The starting design is a 69-residue minibinder against an AsnC family transcriptional regulator from Pseudomonadota.

Target sequence: MDKFDQRILALLRKNARLSVTAIAREVNLSRSAVSDRIRQLETSGVITGYHAQVASPQKPVKAFLELFYGESRCEEFAEQMRAFPEIKRCSGISGETDMLVYIEADSMERLIEIRAAIEQYPKMQRVKTHMVMKEWAF

Starting design: GHPRAYEEIMQYYRAWHAILVKQGRARVPLAEIERQAEEAFDDAAARYGTDERILQAAVDRVEDEYLNQ

The predicted pose of the binder on its target:
Amino acid sequence: MDKFDQRILALLRKNARLSVTAIAREVNLSRSAVSDRIRQLETSGVITGYHAQVASPQKPVKAFLELFYGESRCEEFAEQMRAFPEIKRCSGISGETDMLVYIEADSMERLIEIRAAIEQYPKMQRVKTHMVMKEWAF
Amino acid sequence: GHPRAYEEIMQYYRAWHAILVKQGRARVPLAEIERQAEEAFDDAAARYGTDERILQAAVDRVEDEYLNQ
């Protein structure tokens, strides 16, 4: 990956809706050269995807769950959590907490359903719920 | 006051009750759960000065009660 690819990626990180023409002008390459490079970055897996940030029609309930289960079972639990699309991230973390789970649910009832299901997993020792009250994006 | 912590506590306790009703495990009526939410709020607000700590104490309290069933 050369300096042109790095500049193209930096532009796309700021604004993925930039036209090939705008990118080409900025990096001083032809449109076809930029298009070919972007395609190569996509097929090679350097660009993993494009996503829109979309406002929810209703305000989600956001929470982190701390999971305590003892020895290394992160892969096992992460696989089970694929059943819940509301779980947006699972992280195995250092310290006494074994996994931190981030949930965006349509209701508190749904949050509690998911929490209750996780608590019932074999060898789960404790689940602690932390409601998100404020957040900042940078 | 702490109206945000109060509202969040009440919503959380009602949601616990709704799940317990759905599971056939509700042992008390909704009005009693709401009274327990009031008590949890009052007790936590007497001990803690921030919405975050007040809410967390009430969340821990209802979760502990559910697990002791």

All structures and outcomes here come from computational prediction, and none was measured. Residues cited from 108 to 134 belong to the target, and those up to 69 to the binder.

Binder helix 1 lies against a target helix, with Gln11, Tyr12, Ala15, Trp16 and Ile19 covering the patch around Met108 and Ile112, and Lys22 pairing with Glu113. Helix 3 follows a target strand, where Gln56 and Glu63 hydrogen-bond to Thr129. In the adjoining loop, Met133 meets Arg4, Glu52 and Leu55. Each mutant is made from the running best, initially this design, and compared with it.

## Mutant 1: I19R

Ile19, which rests against Glu109, Ile112 and Glu113, becomes arginine. The swap is predicted to be tolerated, without gain, and is not kept. Arg19 retains only Ile112, and the Lys22–Glu113 salt bridge opens, while Asp51 reaches Met133. Arginine's aliphatic stem may partly substitute for isoleucine.

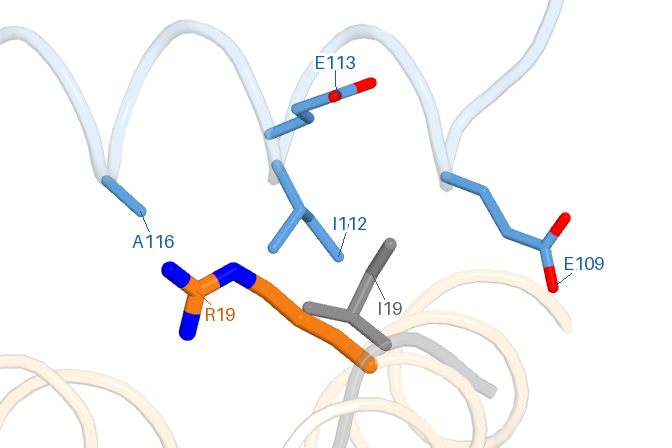
I19R beside target Glu109, Ile112 and Glu113, with the old side chain gray, the new one orange and target residues blue. Only one of the repeated predictions is pictured each time, with dashes for its possible hydrogen bonds; the text counts only contacts that most of the models share.

## Mutant 2: A15G

Glycine removes the Ala15 methyl group that contacts Met108 and Glu109. Predicted binding is about unchanged, so alanine stays. Gly15 only grazes Ile112, and the binder shifts. New contacts, including an Arg25–Glu119 salt bridge, may offset Arg4 leaving Met133 and Tyr12 leaving Met131.

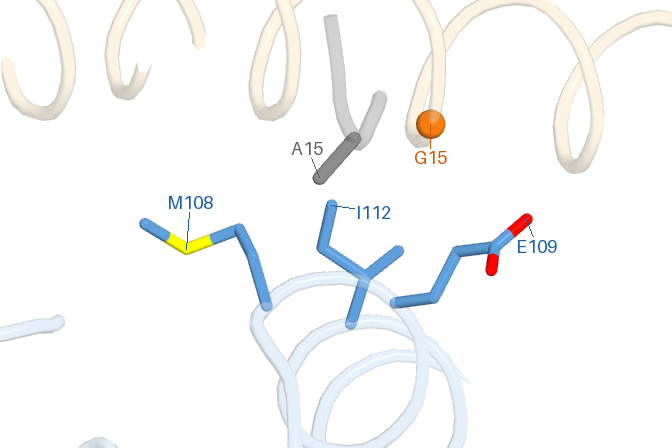
A15G with target Met108, Glu109 and Ile112.

## Mutant 3: E63W

Tryptophan replaces Glu63, which forms a salt bridge with Arg115 and a hydrogen bond with Thr129. The calculation strongly disfavors this mutant and cannot place it reliably. A bulky, neutral indole probably cannot reproduce the carboxylate's interactions.

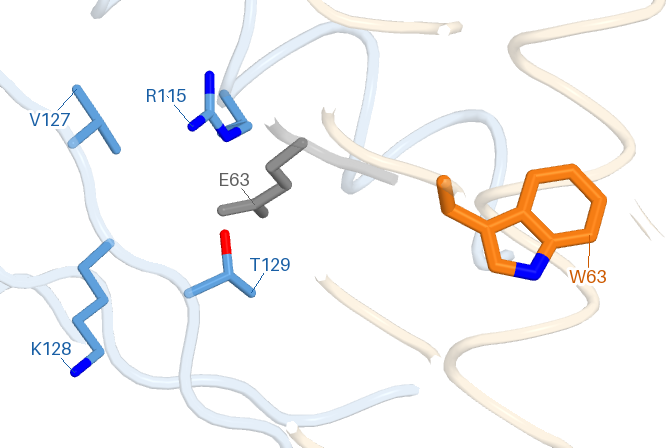
E63W laid onto the earlier pose, near target Arg115 and Thr129.

## Mutant 4: Q56K

Gln56, hydrogen-bonded to His130 and the Thr129 backbone, becomes lysine. The result is a far poorer predicted binder, with no dependable docking arrangement. An amide both donates and accepts hydrogen bonds, whereas lysine only donates and adds a charge, which may suit this strand poorly.

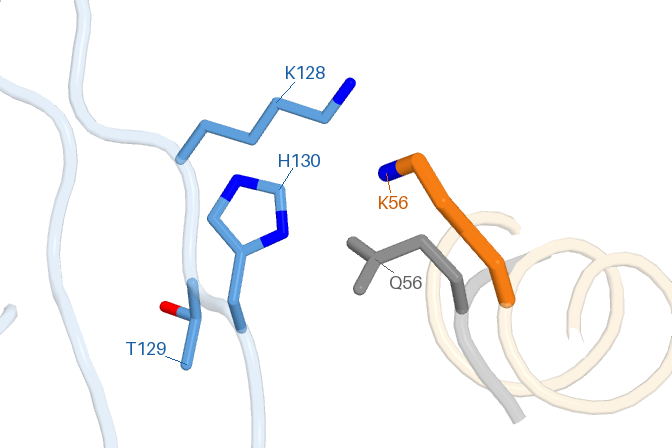
Q56K superimposed on the earlier pose, with target Lys128, Thr129 and His130.

## Mutant 5: I19E

Glutamate takes the place of Ile19 against Glu109, Ile112 and Glu113. This is predicted to weaken binding greatly, and the binder's position becomes uncertain. A likely cause is that an acid now faces target acids where a nonpolar group covered Ile112.

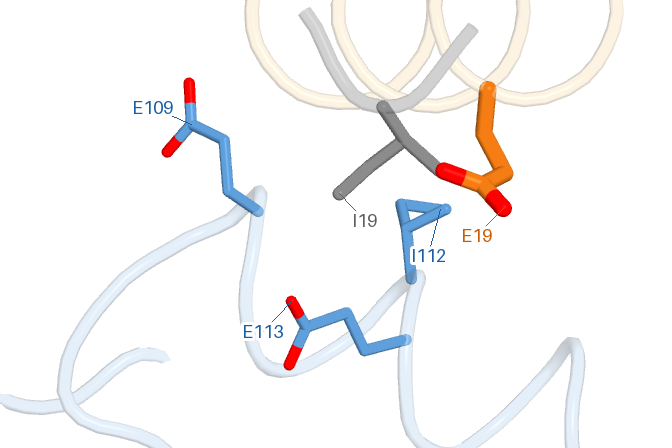
I19E with target Glu109, Ile112 and Glu113.

## Mutant 6: A15L

Ala15, lying on Met108 and Glu109, is enlarged to leucine. The calculation disfavors the swap. Leu15 adds Ile112 and helix 3 gains contacts with Arg115 and Arg126, but the Arg4–Met133 and Gln56–His130 hydrogen bonds disappear. Since glycine is tolerated, extra bulk may be what disturbs the fit.

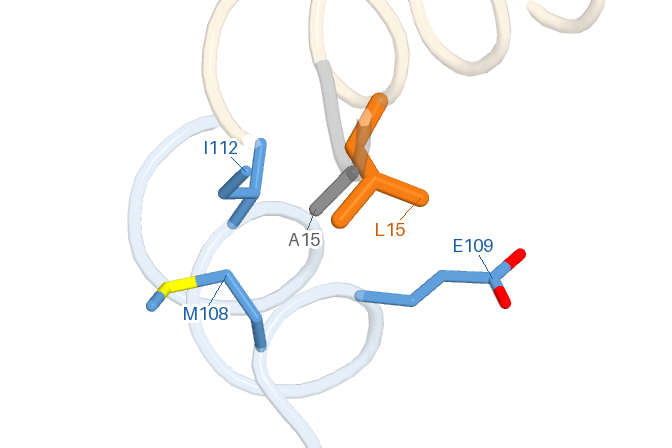
A15L beside target Met108, Glu109 and Ile112.

## Mutant 7: Y12F

Tyr12 sits among Met108, Ile112 and Met131, and phenylalanine removes its hydroxyl. The swap is predicted to strengthen binding, and this mutant becomes the running best. Phe12 keeps those partners and adds Thr129. Val59 and Glu63 also settle against the strand, although the Gln11–Met108 and Lys22–Glu113 contacts lapse. This largely nonpolar patch plausibly prefers a ring with no polar group to bury.

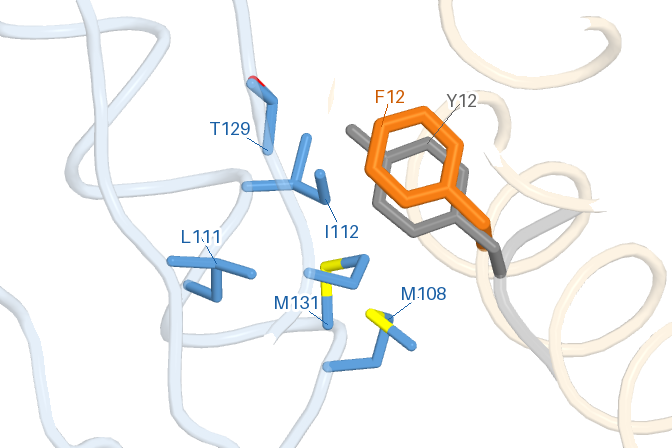
Y12F among target Met108, Ile112, Thr129 and Met131.

## Mutant 8: E63Y

Tyrosine replaces Glu63, which now touches Lys128, pairs with Arg115 and bonds to both the side chain and backbone of Thr129. The change is predicted to be severely damaging, and no reliable complex emerges. A phenol can hydrogen-bond, but its size and missing charge probably prevent it from linking these partners.

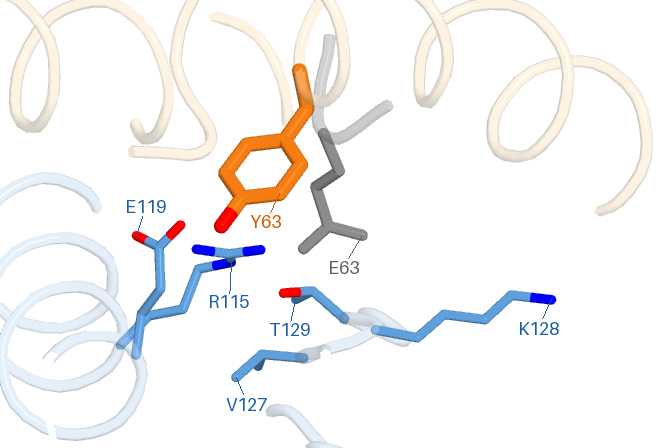
Y63 of E63Y laid onto the earlier pose, near target Arg115, Lys128 and Thr129.

## Mutant 9: E63W

With Phe12 present, tryptophan again displaces Glu63 from Arg115, Lys128 and Thr129. Predicted binding weakens sharply. The binder again lacks a trustworthy placement, suggesting that Phe12 cannot compensate for losing the carboxylate.

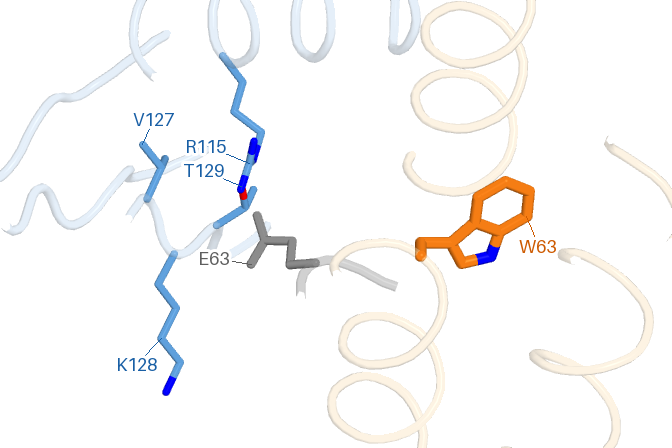
E63W overlaid on the earlier pose, with target Arg115, Lys128 and Thr129.

## Mutant 10: I19R

Ile19, now touching Ile112 and Glu113, becomes arginine in the Phe12 background. This time the mutant is a poorer predicted binder. Arg19 lies against Ile112 and Ala116, while Phe12 loses Met131. That disturbance may explain why a previously tolerated swap carries a cost here.

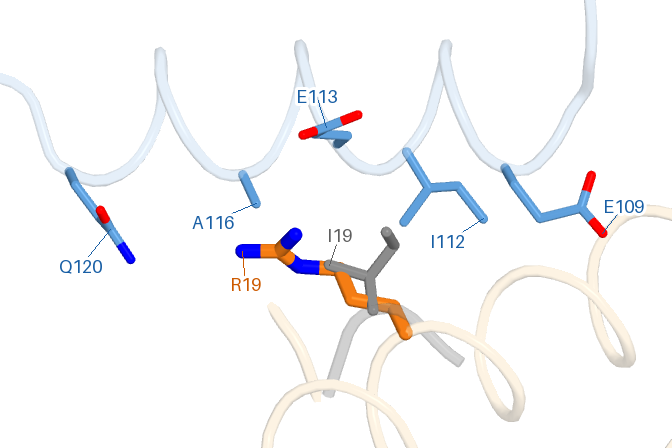
I19R with target Ile112, Glu113 and Ala116.

## Mutant 11: I19E

In the same background, glutamate replaces Ile19 beside Ile112 and Glu113. The swap is heavily disfavored by the calculation. Glu19 still touches Ile112 but lies close to Glu109, and Val59 leaves Thr129. Charge repulsion would explain why glutamate fares worse than arginine in both backgrounds.

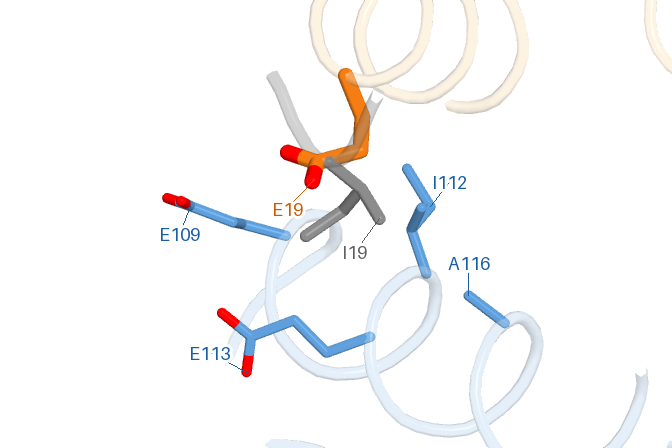
I19E near target Glu109, Ile112, Glu113 and Ala116.

## Mutant 12: W16S

Trp16, which only brushes Ile112 in the running best, is reduced to serine. This is predicted to be advantageous, and Ser16 is carried forward with Phe12. Serine likewise makes little contact, but Gln11 regains Met108 and Ile19 reaches Ala116. Removing an underused bulky ring may let helix 1 seat more closely.

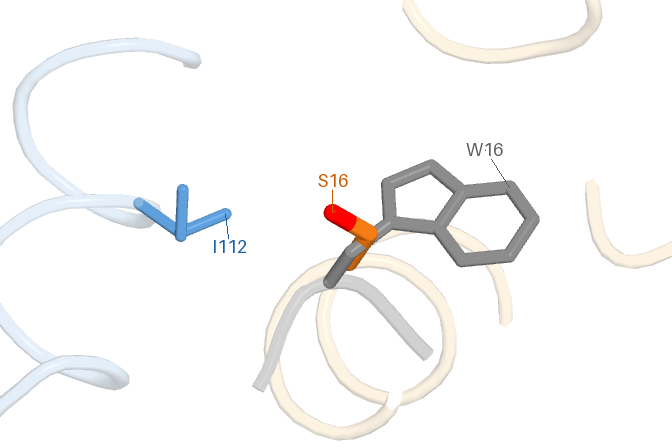
W16S beside target Ile112.

## Mutant 13: E63D

Aspartate shortens Glu63, the partner of Arg115, Lys128 and Thr129, by a methylene. Binding is predicted to weaken. Asp63 preserves the salt bridge and hydrogen bonds but loses the packing, and the Ala15–Ile112 and Ile19–Ala116 contacts also go. Given the larger penalties for aromatics, charge appears to matter most, with glutamate's length improving the fit.

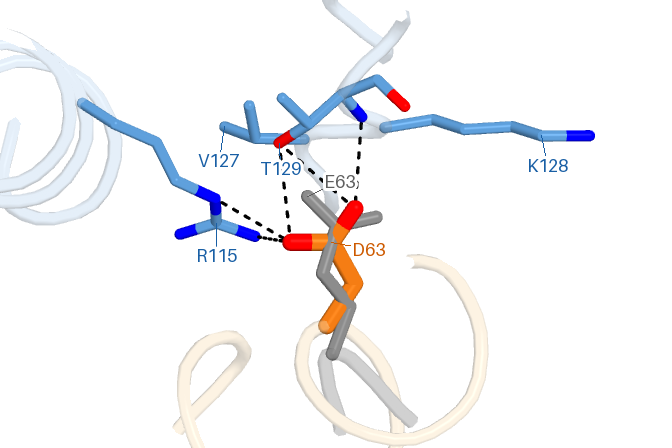
E63D with target Arg115, Lys128 and Thr129.

## Mutant 14: N68E

Asn68, which touches Arg126 and hydrogen-bonds to Arg115 and the Val127 backbone, becomes glutamate. The calculation disfavors this mutant. Glu68 forms a salt bridge with Arg126 but gives up the hydrogen bonds and approaches Glu119. Those losses and the repulsion probably outweigh the new pairing.

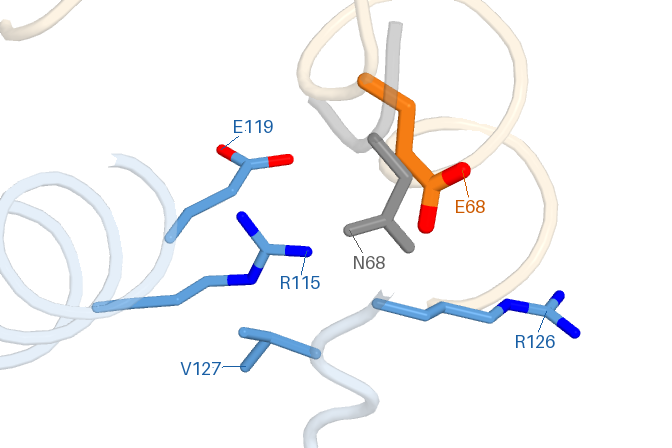
N68E among target Arg115, Glu119, Arg126 and Val127.

## Mutant 15: F12L

Leucine replaces Phe12, whose ring spans Met108, Ile112, Thr129 and Met131. A poorer predicted binder results. Leu12 reaches only Met108, and the Ile19–Ala116 and Asn68–Arg126 contacts are lost. Hydrophobicity alone seems insufficient without the ring's breadth.

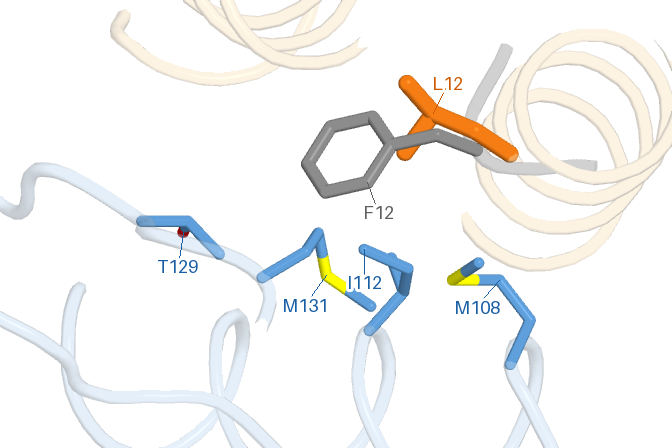
F12L with target Met108, Ile112, Thr129 and Met131.

## Mutant 16: E52Q

Glu52, which leans on Met133 and pairs with Lys134, is neutralized to glutamine. Predicted binding hardly changes, and the running best stands. Gln52 keeps Met133 without the salt bridge, suggesting that this charge pair contributes little.

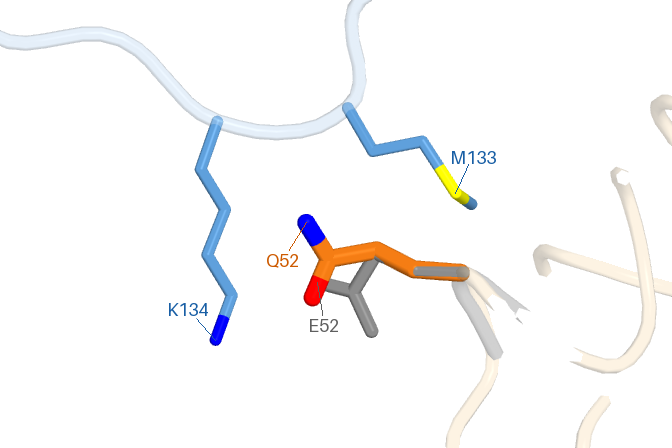
E52Q beside target Met133 and Lys134.

## Mutant 17: L67K

Leu67, now resting on Arg115, becomes lysine. The swap is predicted to be highly damaging. Lys67 finds no stable partner, and the Glu63–Lys128, Ala15–Ile112 and Ile19–Ala116 contacts vanish. Trading nonpolar packing for a positive charge near target arginines may unsettle the wider interface.

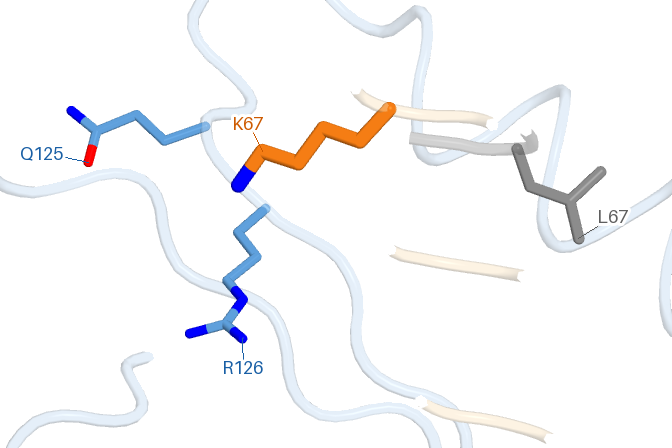
L67K with target Gln125 and Arg126, the old binder laid onto the new pose.

## Mutant 18: Q69H

Terminal Gln69, in only glancing contact with Glu119, becomes histidine. The calculation is essentially indifferent, and the swap is not retained. His69 hydrogen-bonds to Glu119 through its own backbone, while Ile19 loses Glu113. A bond at a presumably mobile chain end may be worth little.

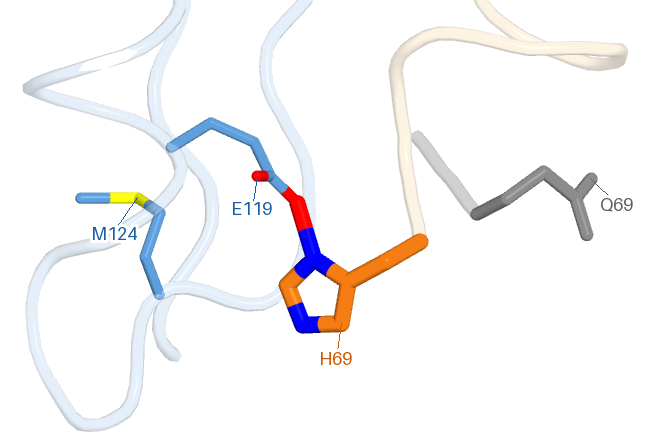
Q69H near target Glu119 and Met124.

## The overall best and the target's preferences

The overall best carries Y12F and W16S and is a far better predicted binder than the start, with a confidently modelled interface.

Final design: GHPRAYEEIMQFYRASHAILVKQGRARVPLAEIERQAEEAFDDAAARYGTDERILQAAVDRVEDEYLNQ

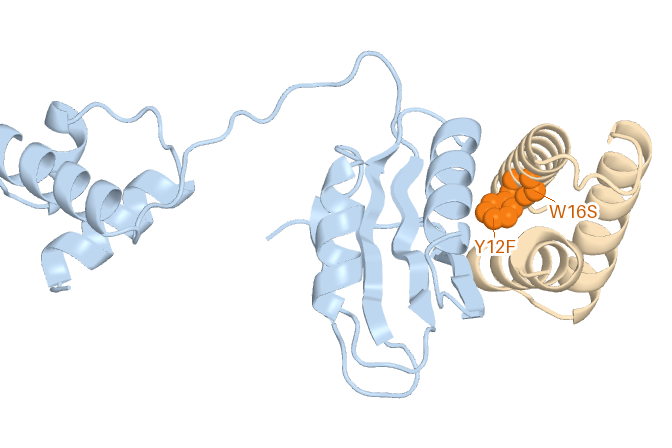
The final complex, with the target pale blue, the binder pale orange and the side chains changed by Y12F and W16S as orange spheres.

On binder helix 1, the predictions favor phenylalanine at 12 to span the patch formed by target Met108, Ile112 and Met131, small residues at 15 and 16, and nonpolar isoleucine at 19. On helix 3, they favor polar groups matched to the target strand and Arg115: glutamine at 56, glutamate at 63 and asparagine at 68, with leucine at 67 lying against Arg115. Position 52 tolerates losing its charge, and 69 accepts histidine. Arg4, Leu55 and Val59 also contact the target, but their preferences are untested.

The predictions argue most strongly against an acid at 19, aromatics at 63, and lysine at 56 or 67. Smaller penalties attend leucine at 12 or 15, arginine at 19 alongside Phe12, a shortened acid at 63, and glutamate at 68.